# Changing an antibody against an OmpR/PhoB-type domain-containing protein

The target is an OmpR/PhoB-type domain-containing protein from the Rhizobium/Agrobacterium group.

Target sequence: MKKSITPAPVFLKFTGYMIQDFEMFESLDGVLLLGLYHLTKKERNELNTFLASLLRSDISDRLIGDLWNTSNAEFGAEGKGIRWLLNRTVELIEGDDGTDGYYLRRS

Starting antibody Fv, numbered sequentially along each chain: VH: QVQLEQSGAEVKKPGSSVKVSCKASGPSSGKIIFSWVRQAPGQGLEWMGRIMVNNGNTNYAQKFQGRVTFTADKSTATSYMELRSLKSEDTAVYYCARRDSSISGPDADVWGLGTTVTVSS VL: DIVMTQSPLSLPVIPGEPASISCRSSQSLQDINGYTLLDWYLQKPGQSPQLLIYLVSKRFSGVPDRFSGSGSGTDFTLTISRVEAEDVGVYYCLQRTLEHIYTFGGGTKLEIK

Co-folded model of the target and the binder:
Amino acid sequence: MKKSITPAPVFLKFTGYMIQDFEMFESLDGVLLLGLYHLTKKERNELNTFLASLLRSDISDRLIGDLWNTSNAEFGAEGKGIRWLLNRTVELIEGDDGTDGYYLRRS
Amino acid sequence: QVQLEQSGAEVKKPGSSVKVSCKASGPSSGKIIFSWVRQAPGQGLEWMGRIMVNNGNTNYAQKFQGRVTFTADKSTATSYMELRSLKSEDTAVYYCARRDSSISGPDADVWGLGTTVTVSS
Amino acid sequence: DIVMTQSPLSLPVIPGEPASISCRSSQSLQDINGYTLLDWYLQKPGQSPQLLIYLVSKRFSGVPDRFSGSGSGTDFTLTISRVEAEDVGVYYCLQRTLEHIYTFGGGTKLEIK
């Protein structure tokens, strides 16, 4: 029996915005921000709790890759690349001043 | 490149069900998402829904909700579309389609050749 | 589900002349971040559909530059700057929501006069 990670429900919601057309974003930050914009403040905190706990653990790149590949994301990548994406997501959440204005950049 | 192979033509009676298969072969990014699209004779394209093979998650167009079921087999990269309670207006070509994507964006748009389903009244 | 309305239904064109096809959605397709998931497909006679344009204006790989897309909100246009005989077929717009419910337009048949 192989280890697996049970994703938080908010992780499944978030990855639903990881759309296959992400090349149109000028950076991968764009697609991550698309997902974060569609979460409430409470949901962003729940996502951060899940991701921070996961990333502090000994989790292998393979298991992180497996987590992503069974998620609702429309694109795949190797686990090292997914680890980078998840760390970047945490950075974006934790860099937020706690208001929705940060994620609305244009407002 | 990815190729999509669909099951053969079917002739069905009203009230029965049909199950069409679609198998992906060739290289993959590890994510397999099929759309199912139909086209009645002389009519336009009609999106029925999609399935993510990796986790079995489905999204159905409202018109088909309750009548269609998509399933998938990860080990064979195959999706199945079952349409129940067939009527003559379900006579159509049924396509499966897949758009592969990568970190650099969509690289392929692949459609099956279609499966003709005829419902004779 | 979002309704997509195309016009015209039929578009006869002389080779070498431009063509323009319209698609209108029942509600705005623009995400607050400015991205719109609106694609264009061509179905040539006897063939499966093929992708021409995605994200309103991005040409898919191998699509000639005579094809272009534009629009925003509820109104979208596919333009062919110089129609060629190989361009005949039925053109469809497709909207894709972030909830993953898609809708085709009714189609526009391009034909040579």
């Amino acid at each position: 029996m192989k280890k697996s990670i049970t994703p938080a429900p908010v992780f499944l919601k978030f990855t639903g915005y990881m759309i296959q057309d992400f090349e149109m974003f000028e950076s991968l930050d764009g697609v991550l921000l698309l997902g974060l914009y569609h979460l409430t403040k409470k949901e962003r905190n729940e996502l951060n709790t899940f991701l921070a706990s996961l990333l502090r653990s000994d989790i292998s790149d393979r298991l992180i890759g497996d987590l992503w590949n069974t998620s609702n994301a429309e694109f795949g990548a190797e686990g090292k690349g997914i680890r980078w994406l998840l760390n970047r997501t945490v950075e974006l959440i934790e860099g937020d001043d706690g208001t929705d204005g940060y994620y609305l950049r244009r407002s | 490149q990815v190729q999509l192979e669909q099951s053969g033509a079917e002739v069905k009676k009203p009230g029965s069900s049909v199950k069409v298969s679609c198998k992906a072969s060739g290289p993959s990014s590890g994510k397999i998402i099929f759309s199912w699209v139909r086209q009645a004779p002389g009519q336009g394209l009609e999106w029925m829904g999609r399935i993510m093979v990796n986790n079995g998650n489905t999204n159905y167009a409202q018109k088909f909700q309750g009548r269609v079921t998509f399933t998938a087999d990860k080990s064979t990269a195959t999706s199945y579309m079952e349409l129940r309670s067939l009527k003559s207006e379900d006579t159509a070509v049924y396509y499966c389609a897949r758009r592969d994507s990568s970190i650099s964006g969509p690289d392929a748009d692949v459609w099956g050749l279609g499966t003709t389903v005829t419902v004779s009244s | 589900d979002i309704v997509m309305t195309q016009s015209p239904l039929s578009l006869p064109v002389i080779p070498g002349e431009p063509a323009s096809i319209s698609c209108r959605s029942s509600q705005s397709l623009q995400d607050i971040n400015g991205y719109t998931l609106l694609d264009w497909y061509l179905q040539k006679p006897g063939q499966s559909p093929q992708l021409l344009i995605y994200l309103v204006s991005k040409r898919f790989s191998g699509v000639p530059d005579r094809f272009s897309g534009s629009g925003s909100g509820t109104d979208f246009t596919l333009t062919i700057s110089r129609v060629e005989a190989e361009d005949v077929g039925v053109y469809y717009c497709l909207q894709r929501t972030l909830e993953h419910i898609y809708t085709f337009g009714g189609g526009t048949k391009l034909e040579i006069k």

All structures and outcomes here are computed predictions, not measurements, and real binding may differ.

## CDR-H1 and CDR-L1

Does heavy G30S improve recognition of the target? No, predicted recognition is about the same as for the starting design, which remains the running best. The glycine in CDR-H1 has no lasting contact, and serine only grazes target N69 and G76, probably too little to matter. Heavy N57 also loses its hydrogen bond to target N72.

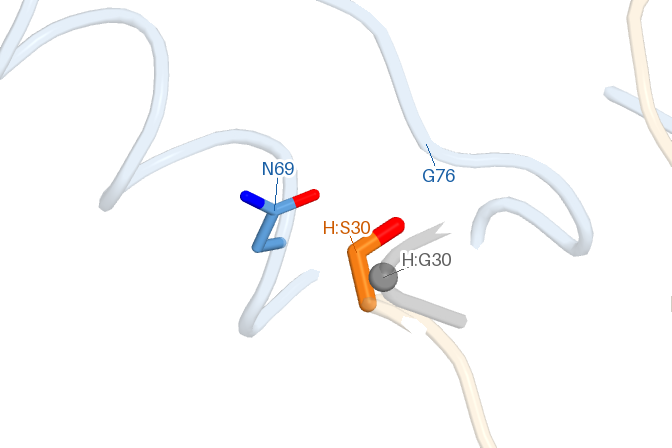
Heavy G30S beside target N69 and G76, with the old side chain in gray, the new one in orange and target residues in blue. The close-ups each come from a single predicted structure, whose polar contacts are dashed; only those that persist from model to model count as bonds in the text.

Can you order light L37I without worrying about losing binding? Yes, binding is expected to hold steady, though without a gain the change is not kept. In CDR-L1, leucine rests on target I19, while isoleucine rests on target M24. Heavy S101 gains a hydrogen bond to the backbone of target Q20 and light Y54 meets target E23, but light D31 loses its bond to target H38. These shifts may cancel out.

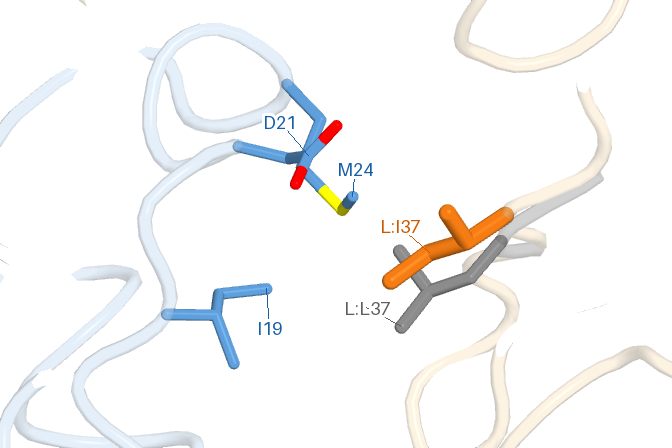
Light L37I with target I19, D21 and M24.

How does heavy S29K change affinity? The prediction leaves it essentially unchanged, so serine stays. This CDR-H1 residue only brushes target G76, and lysine finds no stable partner, which suggests that its charge is left to the solvent.

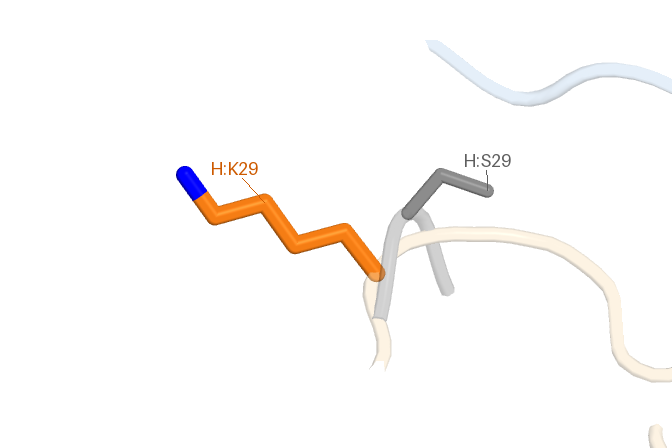
Heavy S29K, with no target residue near enough to draw.

## The CDR3 loops

Is heavy S104K a neutral change as far as binding goes? Yes, it is predicted to be neutral and is set aside. Serine and lysine alike only skim target E23 from CDR-H3, and the opposite charges form no salt bridge. Elsewhere, heavy N54 gains a hydrogen bond to target N69 as heavy N57 loses its bond to target N72.

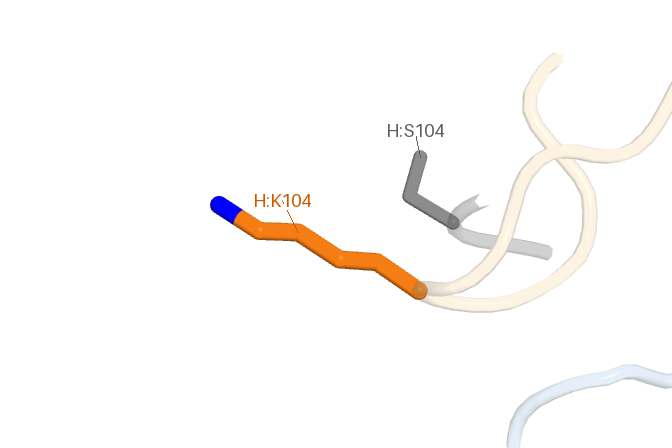
Heavy S104K, with the earlier binder overlaid on the new pose.

Does light H100T give better recognition of the target? No, predicted recognition worsens, and histidine stays. From CDR-L3, it hydrogen bonds to target E74 and the backbone of target G16. Threonine holds no steady contact, probably because it is too short to span that gap. Light L98 also slips off target Y17, among other losses, and new heavy chain contacts apparently fail to compensate.

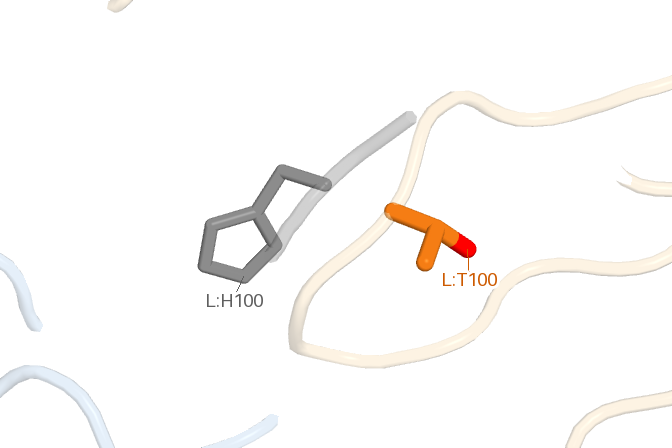
Light H100T, with the earlier binder superimposed on the new pose.

Can you swap in heavy G105Y without losing binding? Yes, modelled binding holds, but the running best keeps its glycine. Despite its large ring, tyrosine makes only the same glancing contact with target E23. Along CDR-H3, heavy I103 gains packing against target A77, while heavy D107 comes close to target E23, where repulsion may offset any benefit.

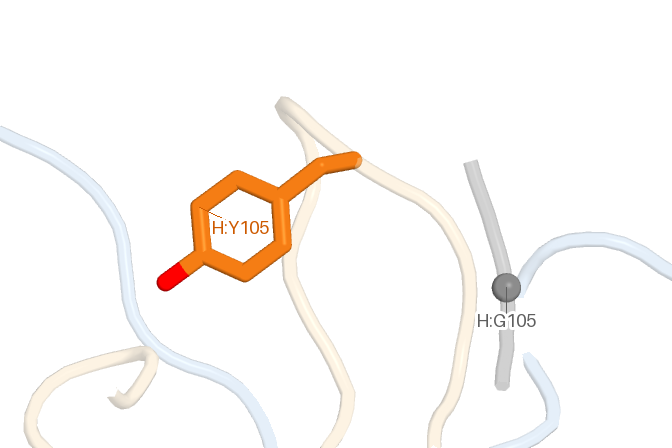
Heavy G105Y, with the earlier binder placed over the new pose.

What does heavy S101N do to affinity? Probably very little, according to the prediction, and the mutant is not carried forward. Serine in CDR-H3 sits against target Q20, whereas asparagine hardly meets it. That packing therefore seems to contribute little by itself.

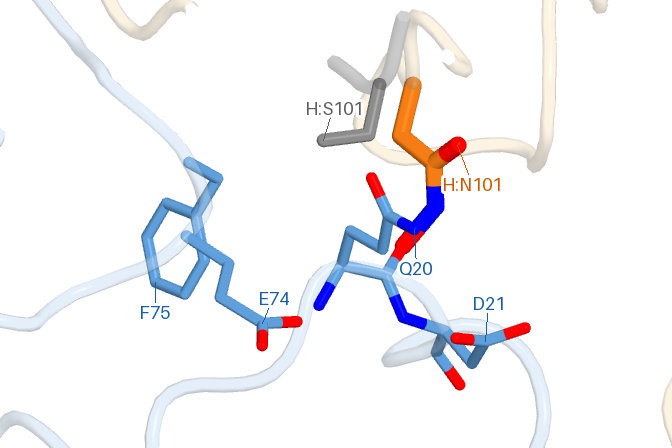
Heavy S101N among target Q20, D21, E74 and F75.

## CDR-L1 and CDR-H2

Is light D31V neutral for binding? No, it is predicted to be beneficial, and this mutant becomes the running best. Aspartate in CDR-L1 hydrogen bonds to target H38, while valine has no persistent contact, so the local contacts do not explain the gain.

The benefit may be indirect. Although light I32 leaves target Y37, heavy S101 gains hydrogen bonds to the backbone of target Q20 and G76, and heavy I103 settles against target L28. Removing a charge near hydrophobic target L34 could also lower the cost of shedding water.

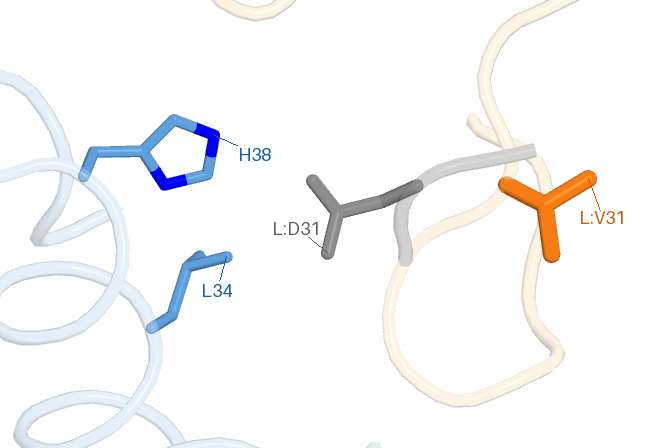
Light D31V near target L34 and H38.

Does light L37I improve recognition with light V31 in place? Yes, predicted recognition improves, and the change joins the running best. Here leucine lies against target D21, and isoleucine keeps that contact while adding target M24. Its CDR-L1 neighbors shift too: light V31 meets target L34 and light I32 meets target Y37 and L104, though light N33 leaves target F25.

The same change was neutral alongside light D31. Plausibly, valine and isoleucine together let the loop fit this largely hydrophobic surface more closely.

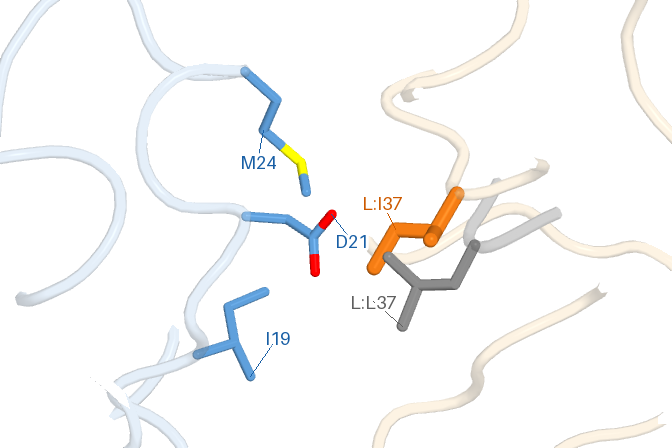
Light L37I alongside target I19, D21 and M24.

Is heavy N54D safe to order as far as binding goes? Yes, computed binding stays level, and asparagine is retained. In CDR-H2, it hydrogen bonds to the backbone of target N69. Aspartate, which lacks the amide's hydrogen donor, simply rests against that residue. Light N33 also loses its bond to the backbone of target L104, so neither bond appears essential.

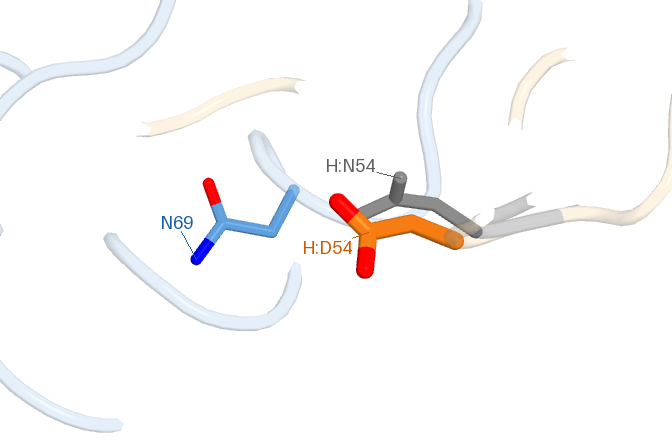
Heavy N54D next to target N69.

How does light Y35N affect affinity? It is predicted to stay about the same, and the running best keeps tyrosine. That CDR-L1 side chain lies across target M24, F25 and R106 and hydrogen bonds to R106, while asparagine keeps only M24. The backbone bond between heavy S101 and target G76 also disappears. The contacts do not explain why these losses cost so little.

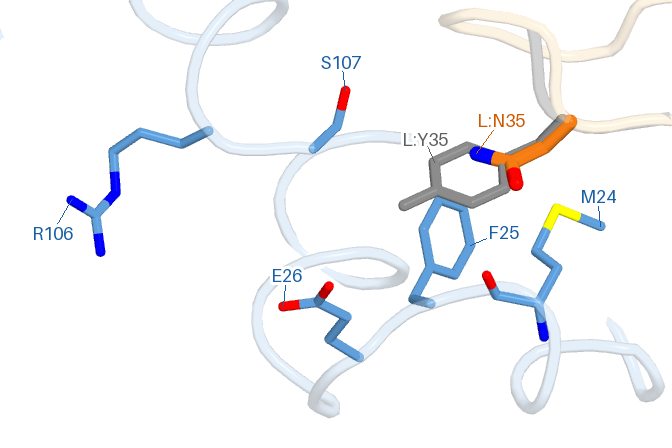
Light Y35N with target M24, F25, E26 and R106.

Is heavy M52I a neutral change? No, it benefits predicted binding and is added to the running best. Methionine in CDR-H2 touches target N72 and E74, and isoleucine touches only N72. Heavy N54 gains packing on target N69, but heavy K31 leaves target E74, heavy N57 loses its hydrogen bond to target N72, and heavy R99 loses its salt bridge to target D21.

These contacts offer no clear reason for a gain. One possibility is that isoleucine, being less flexible than methionine, gives up less freedom on binding.

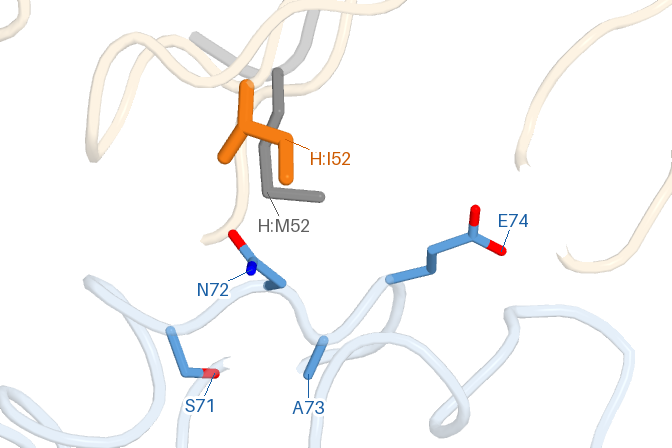
Heavy M52I beside target S71, N72, A73 and E74.

## CDR-H1 and CDR-H3

Does heavy G30S improve recognition when made on this running best? No, predicted recognition is again unaffected, so glycine remains. Both residues barely reach target N69, consistent with a position at the edge of the interface. Light V31 picks up a contact with target M24 without evident benefit.

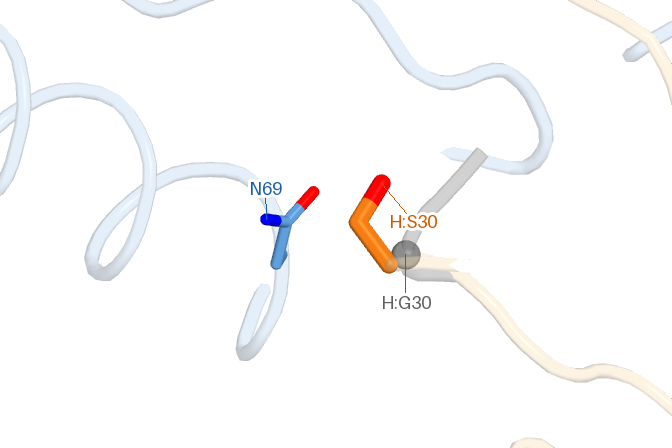
Heavy G30S near target N69.

Can you order heavy I103L without giving up binding? Yes, binding is predicted to hold, and isoleucine stays. In CDR-H3, both side chains nestle against target L28, F75, A77 and L85, and both residues form a backbone hydrogen bond with target G76. Leucine adds target F22, and heavy N55 meets target T70. This hydrophobic patch seems to accept either shape.

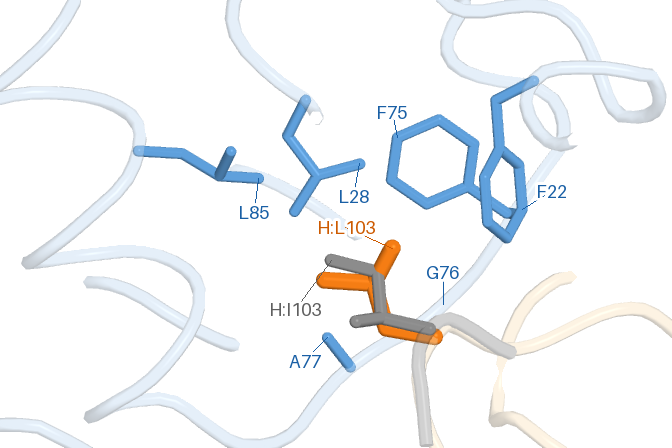
Heavy I103L among target F22, L28, F75, G76, A77 and L85.

## The whole interface

The best design carries light D31V, light L37I and heavy M52I. It is predicted to bind far better than the starting antibody, and its interface is modelled with confidence.

Its sequence is: VH: QVQLEQSGAEVKKPGSSVKVSCKASGPSSGKIIFSWVRQAPGQGLEWMGRIIVNNGNTNYAQKFQGRVTFTADKSTATSYMELRSLKSEDTAVYYCARRDSSISGPDADVWGLGTTVTVSS VL: DIVMTQSPLSLPVIPGEPASISCRSSQSLQVINGYTILDWYLQKPGQSPQLLIYLVSKRFSGVPDRFSGSGSGTDFTLTISRVEAEDVGVYYCLQRTLEHIYTFGGGTKLEIK

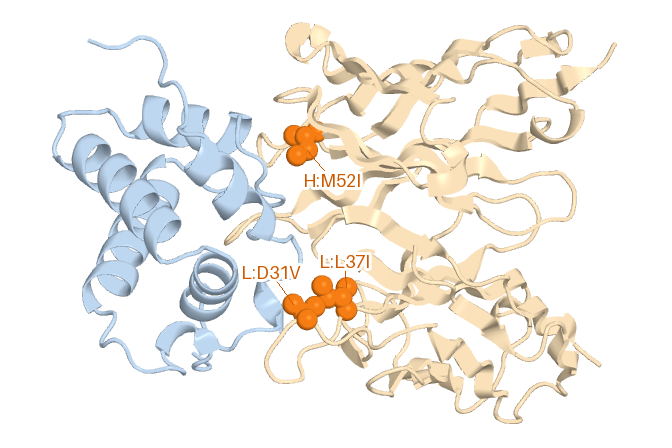
The final complex, with the target in pale blue, the binder in pale orange and the changed side chains as orange spheres.

The predictions favor branched hydrophobic side chains in CDR-L1. Light V31 and I32 cover the target surface around L34, and light I37 rests on target D21 and M24, helping only once light V31 is present. On the heavy chain, isoleucine is preferred to methionine at position 52 beside target N72, and either isoleucine or leucine suits position 103 against target L28, F75 and L85.

Polar contacts complete the modelled interface, and light H100, linking target G16 and E74, has the clearest support. Heavy R50 and light R96 form salt bridges with target E74 and D21, respectively, while heavy K31 and N55 hydrogen bond to the target backbone between N69 and A73. These residues are never changed, so their value is inferred from structure alone.

The predictions argue against shortening light H100 to threonine, and they show no reward for lysine at heavy 29 or 104, or for the larger residues tried at heavy 30, 101 and 105. More negative charge near target D21 and E23 is probably also worth avoiding, since light D39 and heavy D107 already sit close to those acids, though no mutant tests this directly.